Mutations in a nanobody designed against a single-stranded DNA-binding protein

The starting design is a 126-residue nanobody (VHH) with no reliably predicted position on its target, the single-stranded DNA-binding protein of an Acidimicrobiales bacterium. All structures and effects on binding described here are computed, not measured. Residues are numbered sequentially along each chain, not by an antibody scheme.

Target: MNVVVLHGTLSSDAVTRALPSGDRLVQLELTIREAGSPTASVPLAWIGAPARATSWLAGTELVVRGRVQRRFFRVSGTTSSRTEVVVEAAVPARQRARASALVRAASVVLADGSETDALEVR

Starting design: QVQLVESGGGLVQAGGSLRLSCAASGNIYRSYLMGWYRQTPGSQRELVATINNRYGNYAGNTNYVDSVKGRFTISGDNAKNTVYLQMSSLKPEDTAVYYCNLTASDPDSDDEEEYWGQGTQVTVSS

In silico complex, binder last:
């Protein structure tokens, strides 16, 4: 299982790129601050992002669900890597109902609801 | 409610230059993404270049497909609601109908409005 839920603030404006397939890629830099922890910077990649994501500016507060991936590639014969979160869903944190639904969807992935339903027999 | 009008197409020899224009009219007060697409007969439209025209913040957010990088430049004039595609070092494979696209969005909504121009022919001869 590979599920990440992040809550943070954009440190820069959303960057929109066109992929050769014609898909929209939106790249985001999310800053996460937690009490007692160093500030974390998390690069996000959103393939097939909705148009609303192209309008997000630095300072936008987001709730994000996605997957961690580490990509490997070669540069002049040297192997390098990049760790990023591949976005599955993201919404402004101000949209509380949507943010809650996004977080609940991640929890459902972890839960065994089918086994629970079978044991309780409706 | 938005109309897009392309102009600037035509016939040009290989190595030549053209500048396409896409004038947007109508009520577009929101952030929007504009792009140029091209299509040859029997193929799907392919993306050429995009620019993000955020109200009050539009610098530096452009993108290109690899085949046109270094040869094509997309730019915008928000005061005129017009986007340009400067094409240089044109090749016969750049021959296509070029379409302007505008996608308007609200940062808080999944709803988006998409508009297409009528297309302008670019023909690059050997």
């Amino acid at each position: 299982m590979n599920v990440v839920v992040l809550h943070g603030t954009l440190s820069s404006d959303a960057v929109t790129r066109a992929l050769p397939s014609g898909d929209r890629l939106v790249q985001l830099e999310l800053t996460i601050r937690e009490a007692g922890s160093p500030t974390a910077s998390v690069p996000l990649a959103w393939i097939g992002a909705p148009a609303r994501a192209t309008s997000w500016l630095a300072g936008t507060e987001l709730v994000v669900r996605g997957r961690v991936q580490r990509r490997f590639f070669r540069v002049s014969g040297t192997t390098s890597s990049r760790t990023e979160v591949v976005v599955e869903a993201a919404v402004p944190a101000r949209q509380r109902a949507r943010a809650s639904a996004l977080v609940r969807a991640a929890s459902v992935v972890l839960a065994d609801g089918s086994e629970t339903d079978a044991l309780e027999v409706r | 409610q938005v109309q897009l009008v392309e102009s600037g197409g035509g016939l040009v020899q290989a190595g030549g230059s053209l500048r396409l224009s896409c004038a947007a009219s109508g009520n577009i007060y929101r952030s929007y993404l504009m792009g140029w697409y091209r299509q040859t007969p029997g193929s799907q439209r392919e993306l050429v270049a995009t620019i993000n025209n955020r109200y009050g913040n539009y610098a530096g957010n452009t993108n290109y497909v690899d085949s046109v990088k270094g040869r094509f430049t997309i730019s915008g004039d928000n005061a005129k609601n017009t986007v340009y595609l400067q094409m240089s070092s044109l090749k016969p494979e750049d021959t296509a109908v070029y379409y302007c696209n505008l996608t308007a969005s609200d940062p808080d909504s999944d709803d988006e409005e998409e508009y297409w121009g009528q297309g302008t022919q670019v023909t690059v001869s050997s």

The Asp110→Tyr mutant should bind the target less avidly than the starting design, by prediction. An aromatic ring replaces a carboxylate in the binder's CDR3 loop, but neither design is placed securely enough to show why this matters.

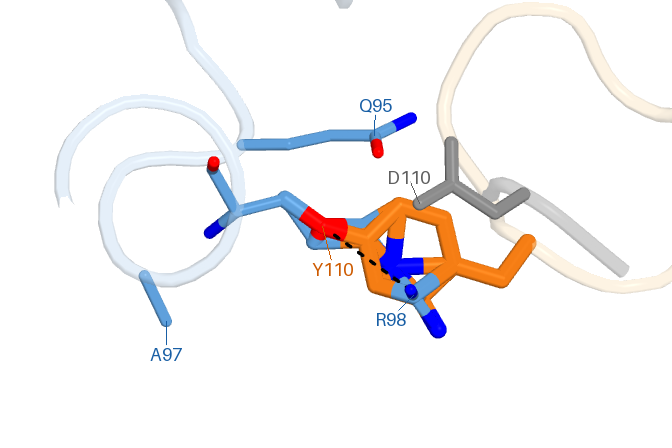
Asp110→Tyr, with the old binder overlaid on the new pose, showing the old side chain in gray, the new in orange and target Gln95, Ala97 and Arg98 in blue. In every panel, a dashed line is a polar contact in that particular model; the text follows the consensus of the predictions, so the two can differ.

For this binder, Ser105→Glu is predicted to hinder binding. It adds negative charge to an already acidic CDR3, and the binder's position remains uncertain.

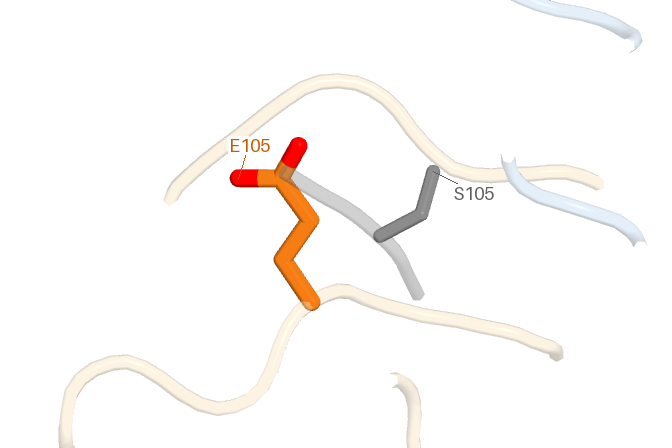
Ser105→Glu, with the old binder overlaid on the new pose and no target residue near enough to draw.

Modelled binding after Asp110→Thr is weaker. A small neutral side chain, like the large one before it, does worse than the CDR3 aspartate. This hints that the charge is useful, although no dependable contacts confirm it.

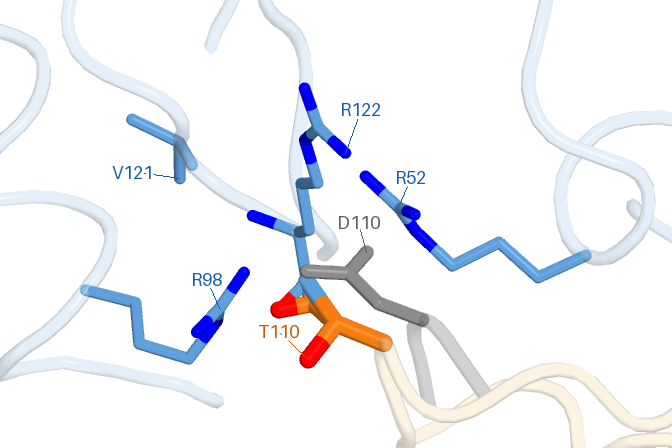
Asp110→Thr with target Arg52, Arg98, Val121 and Arg122.

One would expect the Pro107→Gln variant to bind about as tightly as the starting design. Removing proline's constraint on the CDR3 backbone still yields no clear binding mode, and the mutation is not kept.

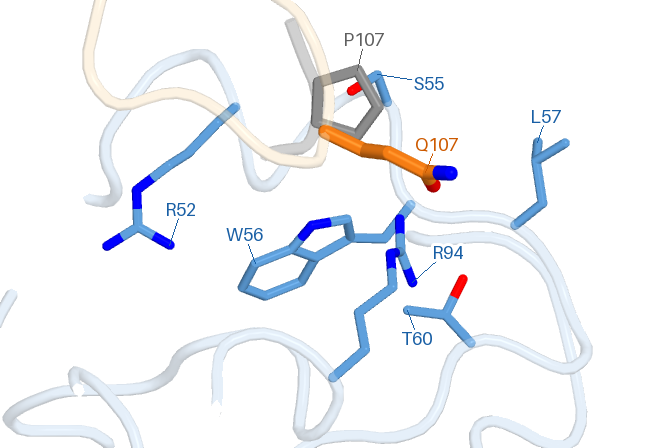
Pro107→Gln with target residues including Arg52, Trp56 and Arg94.

The Ser109→Pro mutant is predicted to bind less avidly than the starting design. Proline restricts the CDR3 backbone and removes an amide hydrogen, but the complex is too uncertain to reveal a cause.

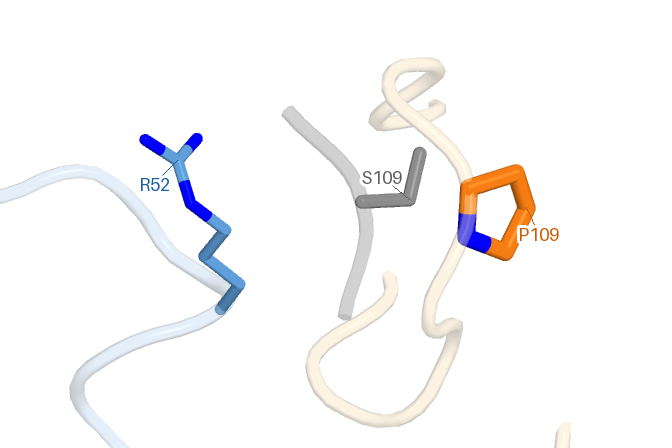
Ser109→Pro with target Arg52.

For this binder, Ala104→Gln together with Pro107→Asp is computed to help binding, and the double mutant becomes the current lead. The nanobody now takes up a credible position. In CDR3, Gln104 grazes target Ala51, while Asp107 lies at the edge of contact with target Arg52, Arg94, Gln95 and Arg98. An acid plausibly suits this arginine-rich patch, but neither mutation is tested alone, so neither can take the credit.

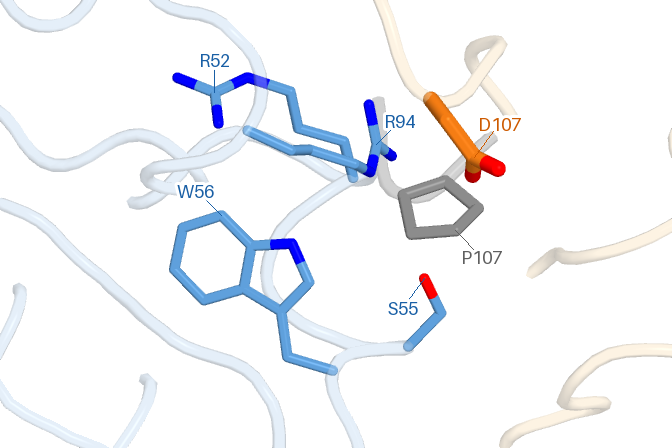
Pro107→Asp with target Arg52, Ser55, Trp56 and Arg94.

Predicted binding after Asp107→Tyr with Asp108→Glu is weaker than that of the current lead. In the lead, binder Asp107 sits beside the target's arginines, and binder Asp108 forms a salt bridge with target Arg94 and a hydrogen bond to target Gln95. The variant can no longer be placed reliably. Lost charge, added bulk or the longer acid could each contribute.

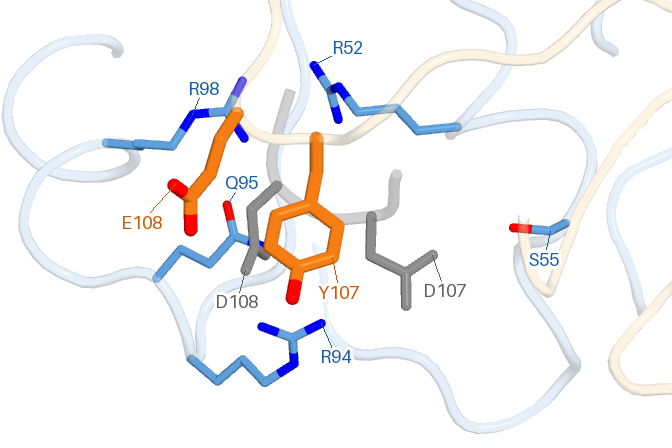
Asp107→Tyr and Asp108→Glu overlaid on the earlier pose, with target Arg52, Ser55, Arg94, Gln95 and Arg98.

One would expect the Asp106→Arg variant to bind far more tightly than the current lead, which it replaces. Old and new side chains only brush target Arg52, so direct contact does not explain the gain. Elsewhere, binder Tyr55 comes to rest against target Leu57 and binder Asp107 gains a hydrogen bond to target Gln95, while binder Asp108 loses its bridge to target Arg94. The charge reversal may ease repulsion within the acidic CDR3 and let it settle differently.

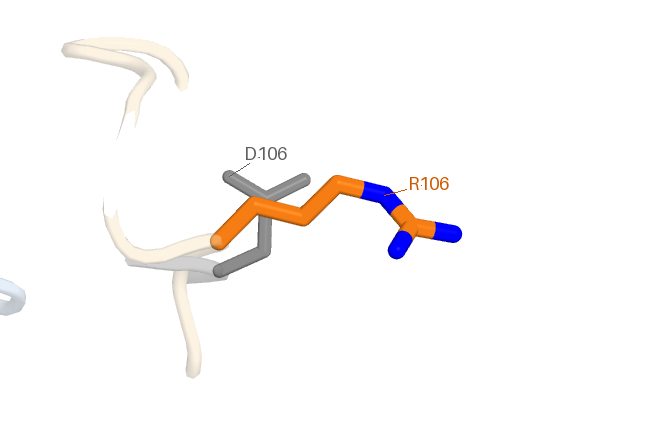
Asp106→Arg, with no target residue near enough to draw.

In the model, the Asp110→Asn mutant should bind less avidly than the current lead. The binder's aspartate forms salt bridges with target Arg52 and Arg98, whereas asparagine offers only a hydrogen bond to Arg52. Because the side chains are nearly the same size, the missing charge is the likely cause.

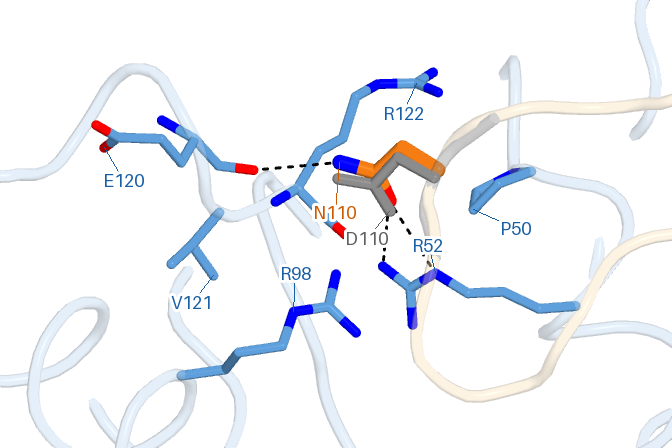
Asp110→Asn with target residues including Pro50, Arg52 and Arg98.

For this binder, Leu33→Ile in CDR1 is predicted to be roughly binding-neutral. Leucine skims target Arg24, while isoleucine fits against target Arg24, Ala51 and Thr54. Other changes may offset that fuller contact: binder Asn52 loses a hydrogen bond to the target's Thr54 backbone, and binder Glu112 loses packing against target Ala51. Binder Ser105 also trades packing against target Arg52 for a hydrogen bond to its backbone. Leucine stays.

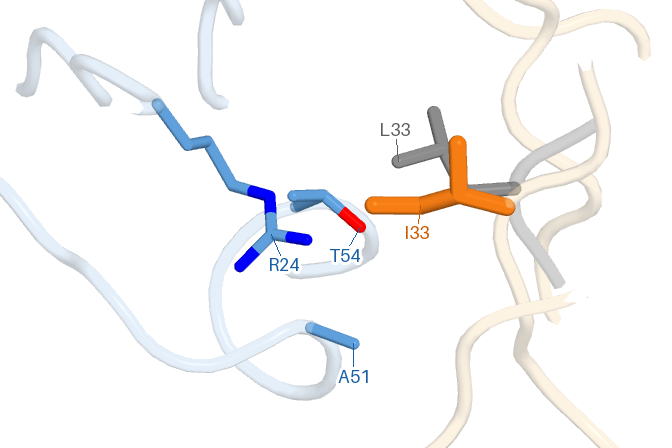
Leu33→Ile with target Arg24, Ala51 and Thr54.

Computed binding after Glu112→Asp in CDR3 is stronger, and the mutation is carried forward. Both acids form a salt bridge with target Arg24, lie against target Pro50 and Ala51, and hydrogen-bond to the Ala51 backbone. The contacts therefore do not explain the gain, though the shorter side chain may give up less freedom in making them.

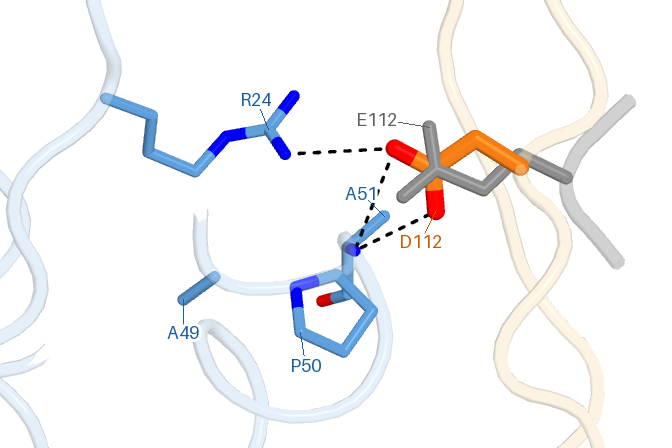
Glu112→Asp with target Arg24, Ala49, Pro50 and Ala51.

One would expect the Asn52→Val variant to bind about as tightly as the current lead. Valine at this CDR2 position nestles against target Thr16 and Thr54, which asparagine scarcely reaches, and binder Leu33 gains contact with target Ala51. However, binder Asn61 loses a hydrogen bond to target Thr16, and binder Ser105 exchanges its packing for a bond to the target's Arg52 backbone. These changes appear to cancel, and asparagine is retained.

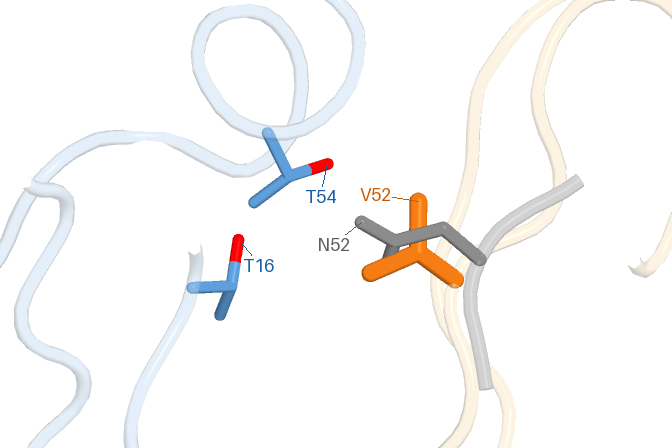
Asn52→Val with target Thr16 and Thr54.

The Asp110→Tyr mutant, now made from the current lead, is predicted to bind far less avidly than that design. The ring lies against target Trp46 and Pro50, but the salt bridges to target Arg52 and Arg98 disappear. Binder Tyr55 also leaves target Leu57, and binder Asn63 loses its bond to the target's Ala18 backbone. Aromatic packing seems a poor substitute for charge pairing here.

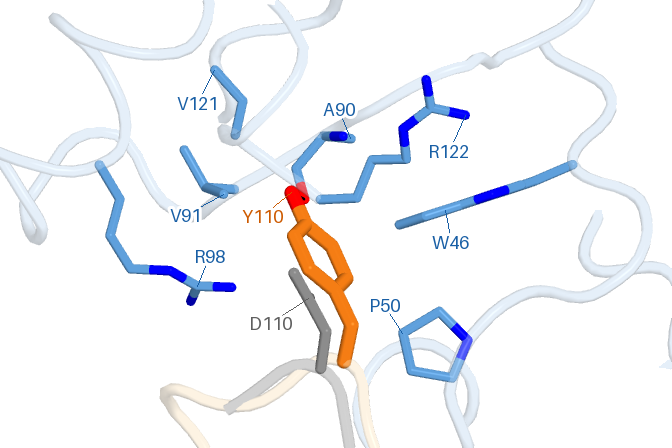
Asp110→Tyr with target residues including Trp46, Pro50 and Arg98.

For this binder, Ser31→His in CDR1 is expected to hinder binding. Serine hydrogen-bonds to target Ser55, whereas histidine merely leans on it, and binder Asp107 loses a hydrogen bond to target Gln95. The ring may be unable to reproduce the small hydroxyl's bonding geometry.

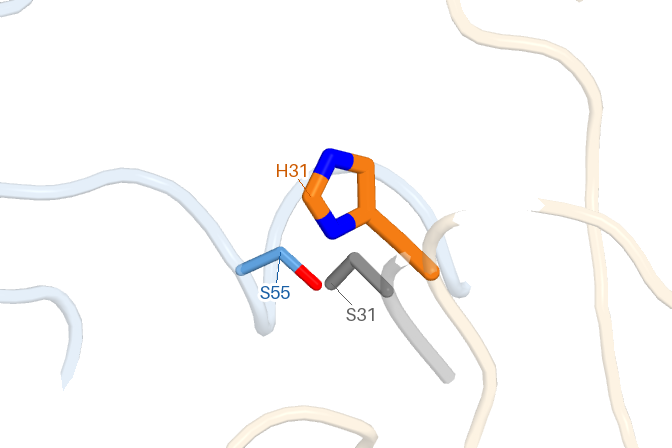
Ser31→His with target Ser55.

Modelled binding after Ser31→Asp is weaker than that of the current lead. Aspartate also touches target Ser55 without hydrogen-bonding to it. With either replacement, binder Ser105 swaps packing for a bond to the target backbone, but it does so in neutral variants too. The lost bond to Ser55 is thus the likelier shared cause.

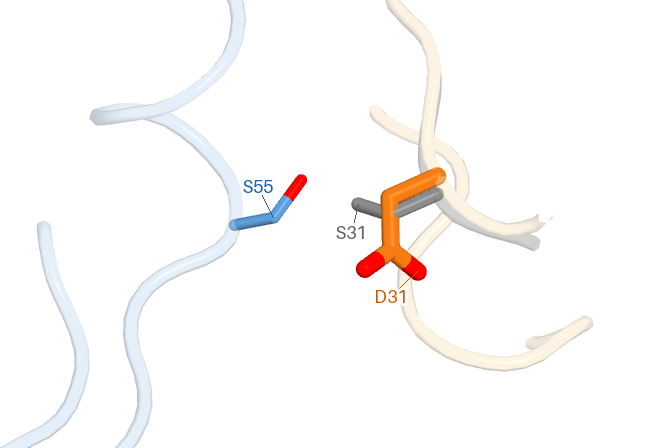
Ser31→Asp with target Ser55.

One would expect the Leu33→Gly variant to bind far more weakly than the current lead. The lead's leucine rests against target Arg24, and without that side chain the binder has no well-defined placement. Since isoleucine is tolerated, hydrophobic bulk probably matters here, either for the contact itself or to support the binder's loops.

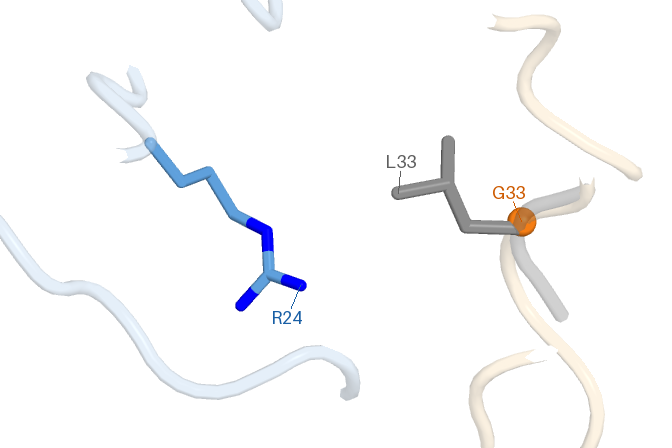
Leu33→Gly overlaid on the earlier pose, with target Arg24.

The Asp107→Leu mutant is computed to bind far less avidly than the current lead. The binder's aspartate forms a salt bridge with target Arg94 and a hydrogen bond to target Gln95, and its backbone bonds to target Gln95 and Arg98. Leucine keeps only the backbone bond to Gln95, and binder Asn61 loses a bond to target Thr16. Leucine is similarly branched but nonpolar, which suggests that this site needs the carboxylate.

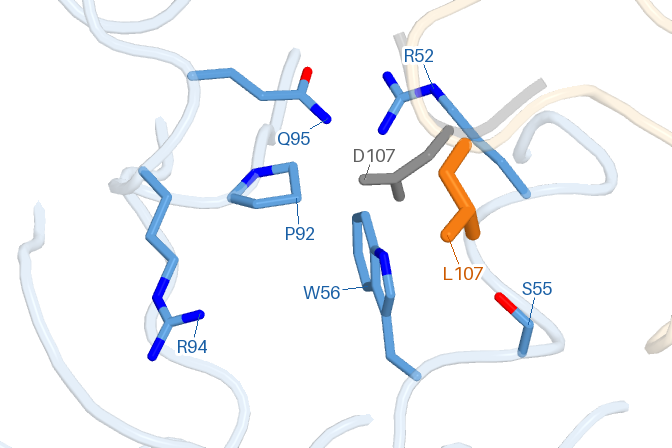
Asp107→Leu with target residues including Arg52, Arg94 and Gln95.

For this binder, Arg54→Ser in CDR2 is predicted to hinder binding greatly. Arginine forms a salt bridge with target Asp13, hydrogen-bonds to the backbones of target Ala14 and Thr54, and lies along target Ser55 and Leu57. Serine reaches only Ser55, touching it and bonding to its backbone. A new bond from the binder's Asn53 backbone to target Ser55 does not compensate. Both the reach and the charge of arginine appear useful.

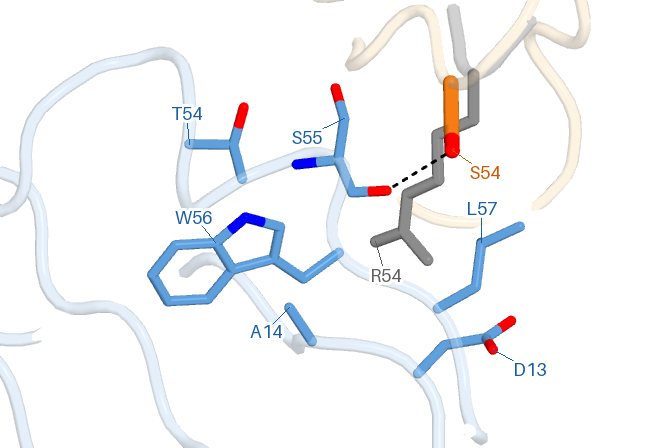
Arg54→Ser with target Asp13, Ala14, Thr54, Ser55, Trp56 and Leu57.

The best design overall carries Ala104→Gln, Asp106→Arg, Pro107→Asp and Glu112→Asp, all in CDR3. It is predicted to bind far more strongly than the starting design, although its modelled interface is only moderately confident.

Final design: QVQLVESGGGLVQAGGSLRLSCAASGNIYRSYLMGWYRQTPGSQRELVATINNRYGNYAGNTNYVDSVKGRFTISGDNAKNTVYLQMSSLKPEDTAVYYCNLTQSRDDSDDDEEYWGQGTQVTVSS

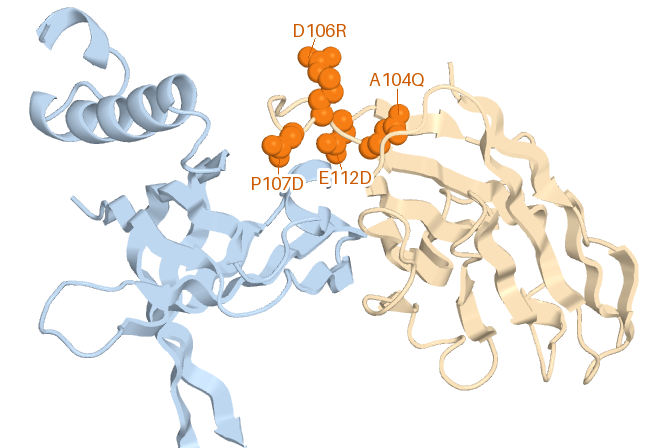
The final complex, with the target in pale blue, the binder in pale orange and the side chains that differ from the start as orange spheres.

The predictions favor a binder that meets this target's arginines with short acidic side chains: binder Asp107 for target Arg94, binder Asp110 for target Arg52 and Arg98, and binder Asp112 for target Arg24. Placement seems to matter more than total negative charge, since binder position 106, which hardly contacts the target, does much better as arginine than as aspartate. Beyond CDR3, they favor the binder's long, positive Arg54 facing target Asp13, a small hydroxyl at position 31 for target Ser55, and a branched hydrophobic side chain at position 33 against target Arg24. Binder Tyr55 and the framework residues Asn61 and Asn63 extend the interface, though no variant tests them.

The predictions disfavor removing the charge at binder positions 107 or 110, cutting back the side chains at 33 or 54, and replacing Ser31 with histidine or aspartate. Extra packing at binder positions 33 and 52 brings no clear predicted gain, and packing obtained at the expense of a residue's own salt bridges or hydrogen bond, as at 110 and 31, is expected to weaken binding.